# Designing a nanobody against a bacterial DUF1844 domain-containing protein

Target, a DUF1844 domain-containing protein: MAEETPKQQAQATVYELILYAFNLLTGYAWQAMGYVVNPATGKTEVNLEEAKIAIDCADFLAGKLGDHVEPEVRKEVERVLRDLKLNYVSRSAEASKEA

Starting nanobody, numbered sequentially along its chain: QVQLQESGGGLVAAGGSLRLSCAASGNLYRFLDLGWYRQAPGKERELVASIGLLGSTNYADSVKGRFTISRDNAKNTVYLAMASLKPEDTAVYYCAARSLFSPDSPPPLTGEYNYWGQGTQVTVSS

A model of the two together, with the target as the first chain:
Amino acid sequence: MAEETPKQQAQATVYELILYAFNLLTGYAWQAMGYVVNPATGKTEVNLEEAKIAIDCADFLAGKLGDHVEPEVRKEVERVLRDLKLNYVSRSAEASKEA
Amino acid sequence: QVQLQESGGGLVAAGGSLRLSCAASGNLYRFLDLGWYRQAPGKERELVASIGLLGSTNYADSVKGRFTISRDNAKNTVYLAMASLKPEDTAVYYCAARSLFSPDSPPPLTGEYNYWGQGTQVTVSS
């Protein structure tokens, strides 16, 4: 690890910033698939177009992490993405049947 | 359910040292960041130190050079090593965390910490 000793402030790297952005986008994707209430309206709402955009962006960001994160971190990020993608496919299938 | 449990508080003379521990019931790799907050009597809760998933740290100006935050992912524990303690460090110290998002335990989208411990008292006598 190339970080300074813990007695002084260690700055966030771009990879840590990517993880924060990933969390924001994946959180929105769950909301846009109707699994989490929209705090502005108090309702669950579905917007699969926006969910896909958020998932695609989160996936792109995760792809930049590589060996810059510990394998355990990479596994957790990959698990979150896998769960999102599986649920997106399921929600898309439901929407097609309603249409 | 993630639970956070603080320990290591107590009474200490000025100039002394304490190490606070925060044990998580879950895997620390699921947290984007963890932090220590404190609340002194009659004051608002303030961030003391935080540590990110990849090891970045941030400290309040009042504790820089005296306090050190660290994490031991194998033990699912975050530490706050406090040295050169002053009476003004007297407060209840809280452990807090922000998790990676999941539909069964979603963190708030506003970036706020969504898990909190019950607190541990630190009292520094002059």
């Amino acid at each position: 690890m190339a970080e300074e000793t813990p007695k002084q402030q260690a700055q966030a790297t771009v990879y840590e910033l990517i993880l924060y952005a990933f969390n924001l986008l994946t959180g929105y994707a769950w909301q846009a698939m109707g699994y989490v209430v929209n705090p502005a309206t108090g309702k669950t709402e579905v917007n699969l177009e926006e969910a896909k955009i958020a998932i695609d962006c989160a996936d792109f960001l995760a792809g930049k992490l590589g060996d810059h994160v510990e394998p355990e971190v990479r596994k957790e990020v990959e698990r979150v993405l896998r769960d999102l993608k599986l649920n997106y496919v399921s929600r898309s299938a439901e929407a097609s049947k309603e249409a | 359910q993630v639970q956070l449990q603080e320990s290591g508080g107590g009474l200490v003379a000025a100039g002394g040292s304490l190490r606070l521990s925060c044990a998580a019931s879950g895997n620390l790799y699921r947290f984007l960041d963890l932090g220590w907050y404190r609340q002194a009597p009659g004051k608002e809760r303030e961030l003391v130190a935080s540590i990110g998933l990849l090891g970045s740290t941030n400290y309040a100006d009042s504790v820089k050079g005296r306090f050190t935050i660290s994490r031991d992912n194998a033990k699912n524990t975050v530490y706050l090593a406090m040295a050169s303690l002053k009476p003004e460090d007297t407060a209840v110290y809280y452990c807090a965390a922000r998790s990676l998002f999941s539909p069964d335990s979603p963190p708030p989208l506003t970036g706020e910490y969504n898990y909190w411990g019950q607190g541990t008292q630190v009292t520094v006598s002059s």

All structures and effects on binding here are a prediction model's judgments, not measurements.

## CDR2 and the surface around target Glu16

Problem: The first candidate changes binder leucine 54 to valine. The leucine rests against target Tyr15, Glu16, Leu19 and Val69, and its backbone hydrogen-bonds to Glu16. What happens to predicted binding?

Solution: It is weaker, and the starting design remains the running best. The model cannot place this candidate reliably. Valine is shorter and branches nearer the backbone, so it probably fills this largely hydrophobic patch less well.

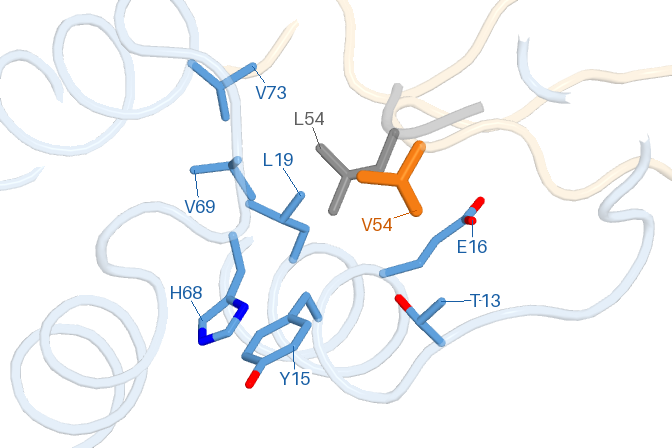
Leucine 54 to valine, with the old side chain gray, the new one orange and target residues, including Tyr15, Glu16, Leu19 and Val69, blue. Only one of the repeated predictions is pictured each time, with dashes for its possible hydrogen bonds; the text goes by what most predictions agree on, which may be fewer bonds.

## CDR3 and target Trp30

Problem: Binder Phe101 touches target Gly27, Trp30 and Val36, with a backbone hydrogen bond to Asn23. How does changing phenylalanine 101 to glutamine fare?

Solution: The modelled interface improves, and Gln101 is carried forward. It keeps the backbone bond and lies against target Asn23 and Gly27, while binder Ser99 gains a backbone bond to Asn23. A slimmer, polar side chain may let the loop settle against this helix.

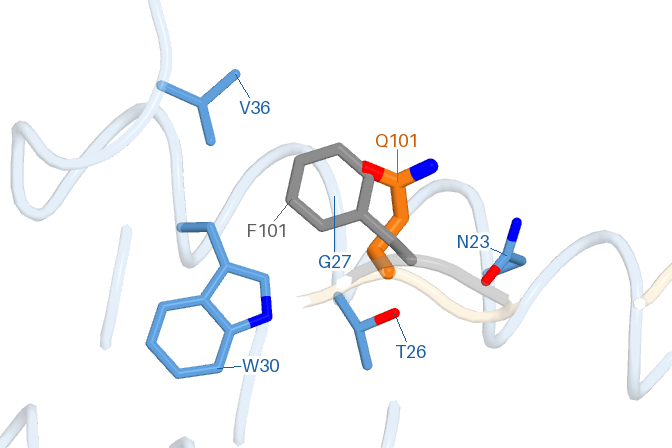
Phenylalanine 101 to glutamine, beside target Asn23, Gly27, Trp30 and Val36.

Problem: Binder Pro103 now sits against target Trp30 and Tyr35. What follows from changing proline 103 to arginine?

Solution: Computed binding goes up, so Arg103 joins the running best. It retains both aromatic neighbours and adds a hydrogen bond to target Asn87. Its long aliphatic stem probably preserves the packing while its tip reaches a polar partner; releasing proline's backbone constraint may also help.

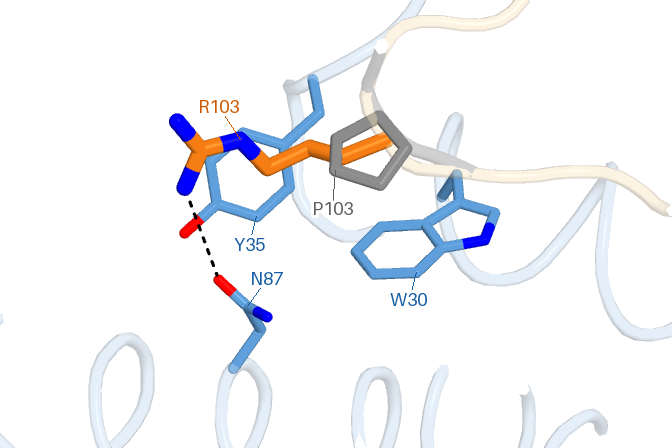
Proline 103 to arginine, with target Trp30, Tyr35 and Asn87.

## The target's N-terminal loop and Tyr20

Problem: A candidate changes binder leucine 54 to proline, serine 56 to isoleucine, tyrosine 59 to valine and serine 102 to asparagine. On the target, Leu54 occupies the patch around Leu19, Ser56 touches Ala12 and hydrogen-bonds to Glu16, Tyr59 meets Gln8 and Gln9, and Ser102 grazes Trp30. What is the combined effect?

Solution: The candidate is far less likely to bind, by the model, and is dropped. No dependable pose emerges. Proline lacks a backbone amide hydrogen and isoleucine lacks serine's hydroxyl, so bonding to target Glu16 may suffer, though no single substitution can be blamed.

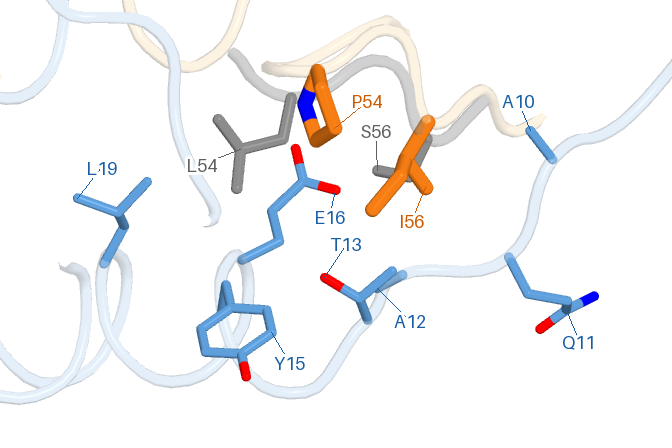
Leucine 54 to proline and serine 56 to isoleucine, overlaid on the earlier design's pose near target Ala12, Glu16 and Leu19.

Problem: Binder Asp33 touches target Tyr20 and hydrogen-bonds to it. How does the model respond to changing aspartate 33 to serine?

Solution: Predicted binding is about the same, and the running best keeps aspartate. Ser33 makes no consistent target contact, which suggests that the bond to Tyr20 contributes little.

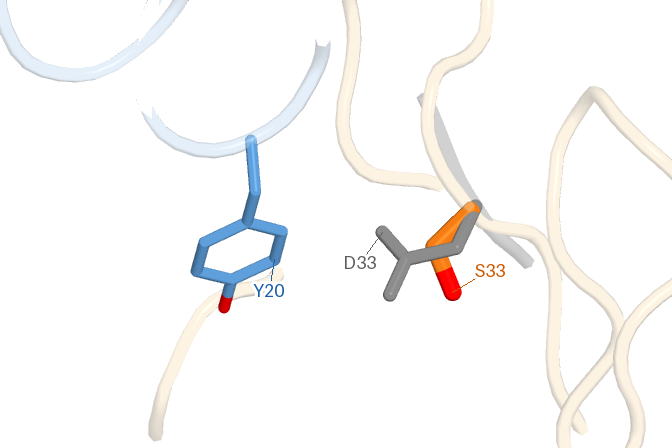
Aspartate 33 to serine, next to target Tyr20.

Problem: Next come binder aspartate 33 to isoleucine, serine 56 to histidine, threonine 57 to leucine and serine 99 to threonine. Each original residue hydrogen-bonds to the target: Asp33 to Tyr20, Ser56 to Glu16, Thr57 to the backbone of Gln8 and Ala10, and Ser99, through its backbone, to Asn23. Where does this leave the interaction?

Solution: The modelled interaction gets weaker, and none is kept. Bonds from these residues' backbones survive, but the original side-chain bonds disappear, as does binder Leu53's bond to target Glu16. His56 gains a bond to target Ala10 and broader packing. The lost polar contacts may outweigh those gains, although individual effects cannot be separated.

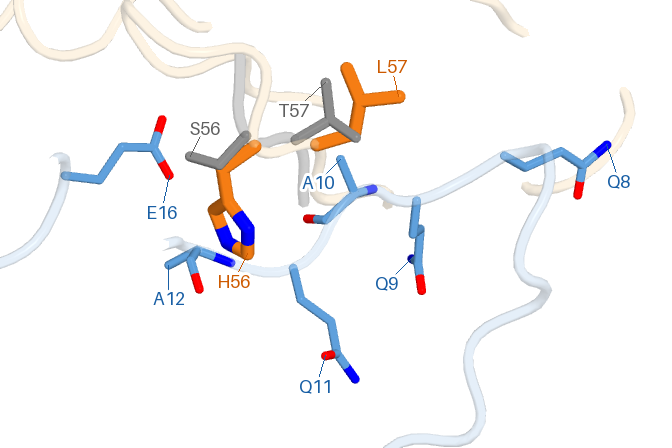
Serine 56 to histidine and threonine 57 to leucine, along target Gln8 to Ala12 and Glu16.

## CDR3 along the target's helix and adjoining loop

Problem: Consider binder proline 106 to alanine, threonine 110 to proline and asparagine 114 to glutamine. None of the original residues touches the target consistently. What does the model predict?

Solution: Computed binding goes down sharply, leaving the running best unchanged. The new residues make no lasting contact either, and binder Gln101 loses a backbone bond it has been making to target Trp30. A change in loop shape is possible, but the contacts do not explain so large a drop.

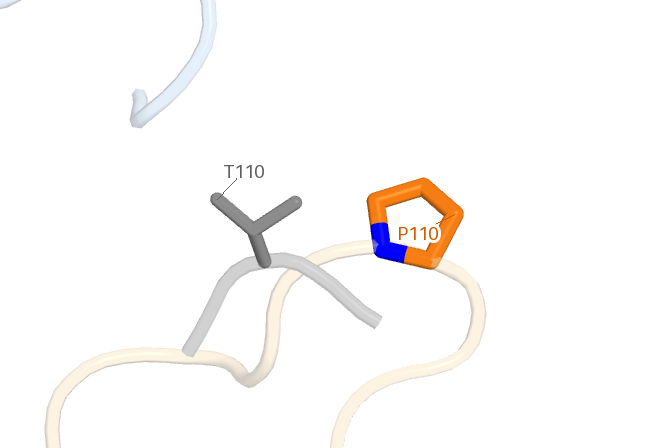
Threonine 110 to proline, with the old binder overlaid on the new pose and no target residue near enough to draw.

Problem: Binder Gln101 lies against target Gly27, with backbone bonds to Asn23 and Trp30. What comes of changing glutamine 101 to leucine?

Solution: Predicted binding is much weaker, so glutamine stays. Leu101 touches target Asn23 and Gly27 and keeps the Asn23 bond, but lacks the one to Trp30. Together with the phenylalanine result, this suggests that bulky hydrophobic side chains seat the loop poorly here.

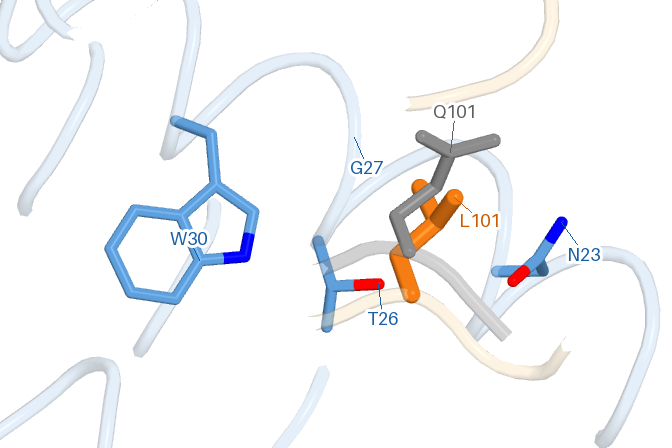
Glutamine 101 to leucine, among target Asn23, Thr26, Gly27 and Trp30.

Problem: A candidate combines binder aspartate 33 to glutamate, arginine 98 to isoleucine, proline 107 to arginine and threonine 110 to proline. Asp33 bonds to target Tyr20, Arg98 brushes target Tyr20 and Asn23, Pro107 touches target Val37, and Thr110 has no regular partner. How does it compare?

Solution: The modelled interaction gets stronger, and all four enter the running best. Arg107 lies along target Gly27, Tyr28, Gln31 and Pro39, hydrogen-bonding to Gln31, while binder Leu109 also reaches Pro39. Glu33 keeps the Tyr20 bond, Ile98 grazes Asn23, and Pro110 remains without a partner. Wider CDR3 coverage is a plausible cause, but the credit belongs to the set.

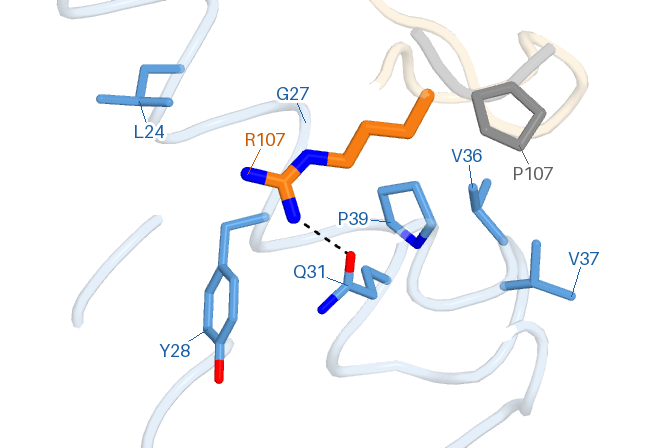
Proline 107 to arginine, near target Gly27, Tyr28, Gln31, Val37 and Pro39.

Problem: Binder Pro106 has no consistent target contact. What does changing proline 106 to alanine do alone?

Solution: Computed binding holds about level, and proline stays. Ala106 finds no partner either. With Pro110 also tolerated, the earlier drop involving both may reflect asparagine 114 to glutamine, or that particular combination and background.

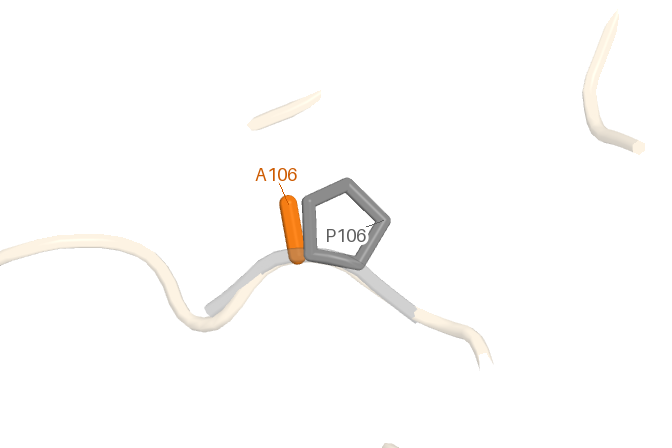
Proline 106 to alanine, with no target residue close enough to show.

## Around target Leu19, Trp30 and Asn87

Problem: The substitutions are binder leucine 32 to isoleucine, threonine 57 to glutamine, tyrosine 59 to asparagine and arginine 103 to valine. On the target, Leu32 touches Leu19, Tyr20 and Asn23; Thr57 bonds to Ala10; Tyr59 meets Gln8 and Gln9; and Arg103 reaches Trp30, Tyr35 and Asn87. What is the result?

Solution: The modelled interface deteriorates, and the candidate is set aside. Ile32 loses target Leu19, Gln57 keeps only its backbone bond, Asn59 loses regular contact, and Val103 retains the aromatic packing without the Asn87 bond. Several small losses may add up.

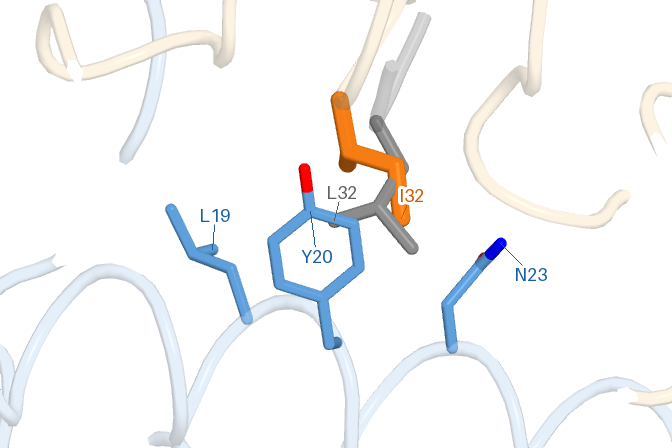
Leucine 32 to isoleucine, facing target Leu19, Tyr20 and Asn23.

Problem: Take binder glutamine 101 to proline, arginine 103 to alanine and serine 105 to threonine. Gln101's backbone bonds to target Asn23 and Trp30, Arg103 touches target Trp30 and Tyr35 and bonds to Asn87, and Ser105 skims target Val36. How do they fare together?

Solution: The candidate is about as likely to bind, by the model, and is not adopted. Pro101 fits against target Thr26, Gly27 and Trp30, keeping the Trp30 bond; Ala103 still touches both aromatics; Thr105 skims Val36. Proline's packing may offset the lost Asn23 and Asn87 bonds, or those bonds may be dispensable.

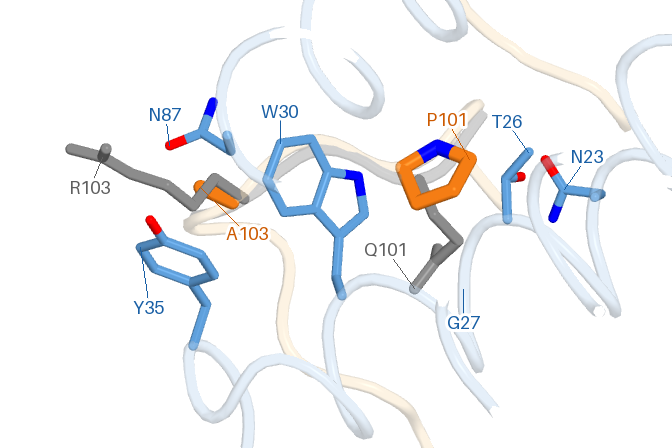
Glutamine 101 to proline and arginine 103 to alanine, with target Asn23, Thr26, Trp30, Tyr35 and Asn87.

Problem: Binder Ser102 only brushes target Trp30 and Val36. What is expected from changing serine 102 to proline?

Solution: Predicted binding is weaker, so serine remains. Pro102 grazes target Trp30 and Arg79, but binder Leu100 leaves target Glu76, and binder Gln101 loses its Asn23 bond and Gly27 contact. Proline's rigid backbone probably displaces its neighbours.

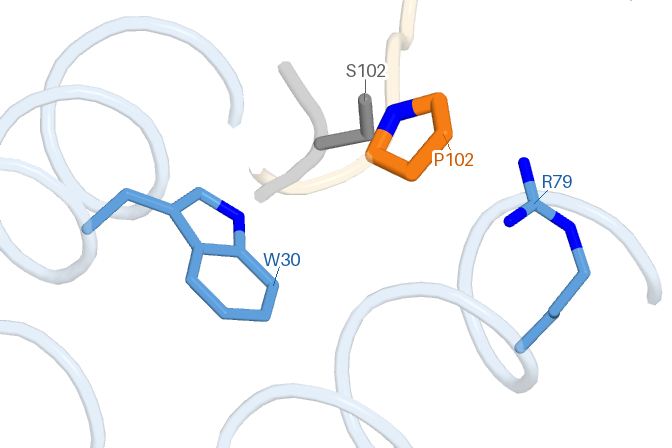
Serine 102 to proline, near target Trp30 and Arg79.

Problem: Another candidate changes binder serine 102 to threonine, proline 106 to alanine and glycine 111 to leucine. Ser102 lightly touches target Trp30 and Val36; the others have no regular partner. What happens?

Solution: The modelled interface improves, making this the running best. Leu111 lies against target Tyr20 and Leu24, Ala106 now meets Trp30, and Thr102 makes only glancing contacts. Binder Arg107 gives up target Gly27, Tyr28 and Gln31, suggesting a loop rearrangement. Leucine may help by covering hydrophobic surface beyond glycine's reach, though its effect is not isolated.

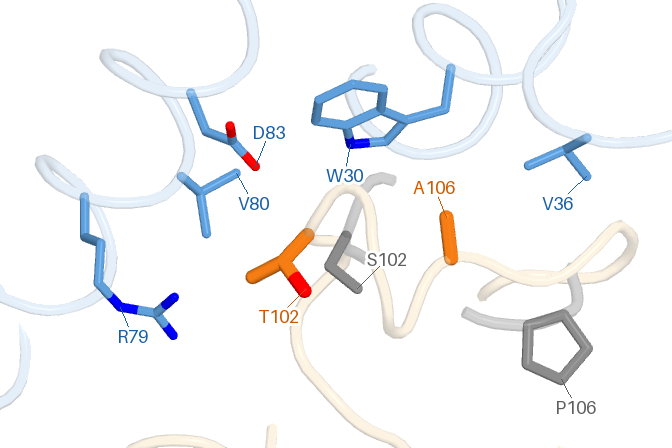
Serine 102 to threonine and proline 106 to alanine, with target Trp30, Val36, Arg79, Val80 and Asp83.

## Target Glu70 to Asp83 and the neighbouring aromatics

Problem: Now come binder tyrosine 29 to glutamate, serine 99 to leucine, arginine 103 to isoleucine and leucine 111 to valine. On the target, Tyr29 bonds to Glu70 and touches Glu72 and Val73; Ser99 bonds to Asn23; Arg103 engages Trp30, Tyr35, Asp83 and Asn87; and Leu111 covers Tyr20 and Leu24. How does the model judge them?

Solution: Computed binding goes down steeply, and the running best stands. Without a trustworthy pose, the new contacts are unknown. Glutamate beside target Glu70 and Glu72 may be repelled, but any of the substitutions could contribute.

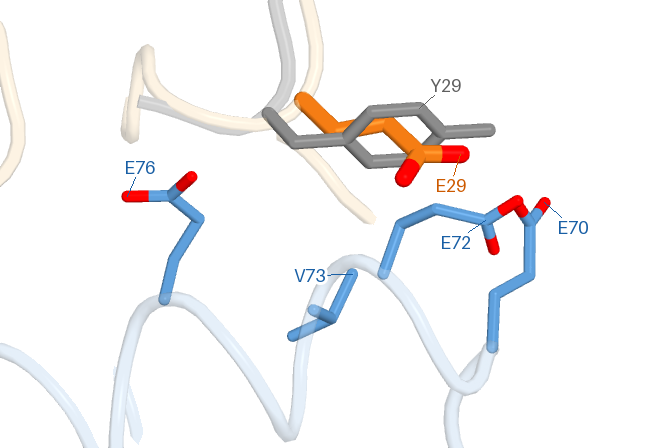
Tyrosine 29 to glutamate, overlaid on the earlier design's pose beside target Glu70, Glu72, Val73 and Glu76.

Problem: Binder Ala106 rests on target Trp30. What is the effect of changing alanine 106 to threonine?

Solution: The modelled interaction gets weaker, and alanine is retained. Thr106 leaves Trp30 and merely skims target Tyr35 and Val36. Binder Arg103 loses its backbone bond to target Asp83, although binder Asn27 gains a bond to target Glu76. The branched, polar side chain may fit poorly against the tryptophan ring.

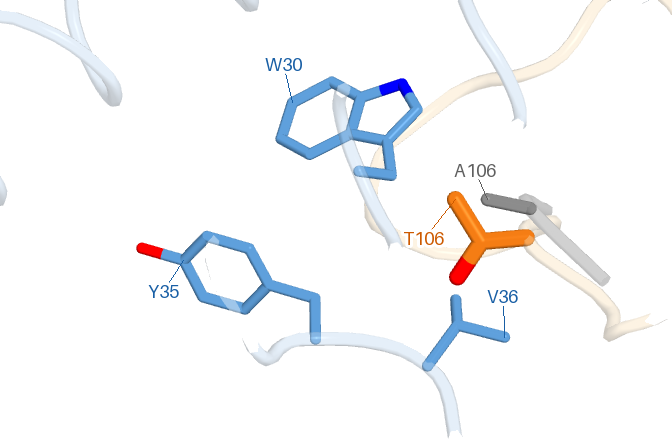
Alanine 106 to threonine, by target Trp30, Tyr35 and Val36.

Problem: Binder Leu100 leans on target Glu76. How does changing leucine 100 to aspartate turn out?

Solution: Predicted binding is far weaker, so leucine stays. The model settles on no reliable arrangement. Aspartate probably sacrifices nonpolar packing while bringing a negative charge close to Glu76.

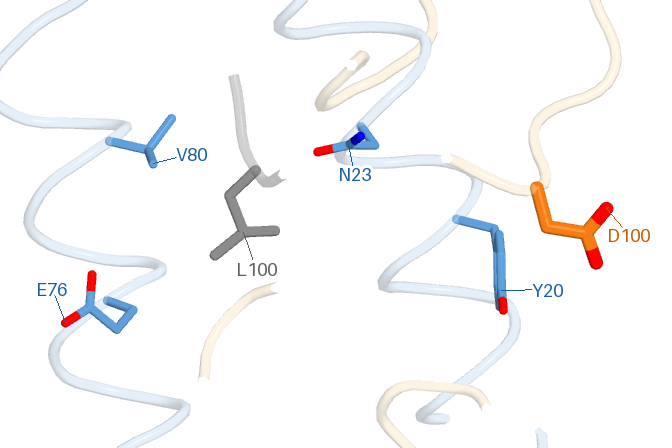
Leucine 100 to aspartate, overlaid on the earlier design's pose among target Tyr20, Asn23, Glu76 and Val80.

## The whole interface

The overall best design is: QVQLQESGGGLVAAGGSLRLSCAASGNLYRFLELGWYRQAPGKERELVASIGLLGSTNYADSVKGRFTISRDNAKNTVYLAMASLKPEDTAVYYCAAISLQTRDSARPLPLEYNYWGQGTQVTVSS

It carries Glu33, Ile98, Gln101, Thr102, Arg103, Ala106, Arg107, Pro110 and Leu111. Its predicted binding is far stronger than the starting nanobody's, and its interface is modelled with confidence.

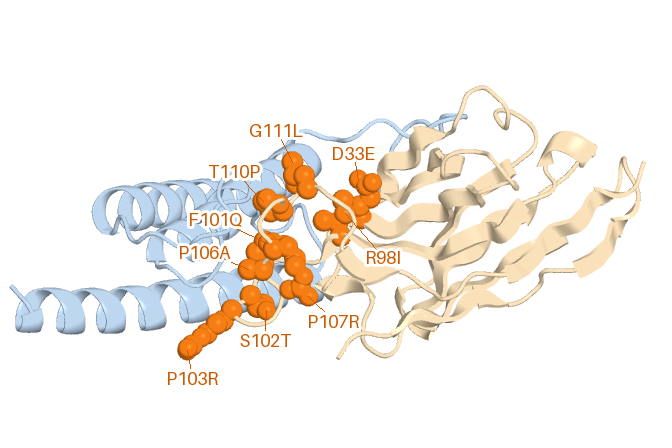
The final complex, with the target pale blue, the binder pale orange and side chains that differ from the start as orange spheres.

The predictions favor leucine at binder position 54, against the target's Tyr15, Leu19, Val69 and Val73, and at position 100, against Glu76. Along the target's Asn23 to Trp30 helix, they favor backbone hydrogen bonds, glutamine over phenylalanine or leucine at 101, arginine over proline at 103, and a small alanine at 106. Proline at 101 with alanine at 103 is tolerated, as is serine at 33.

Evidence from combined substitutions is less certain, but supports binder Leu32 and Leu111 around target Tyr20, Tyr29 beside target Glu70, and small hydroxyl side chains at 56 and 57 for target Glu16 and Ala10. The predictions argue against shortening Leu54, placing proline at 102 or threonine at 106, and adding negative charge near the target's Glu70, Glu72 and Glu76.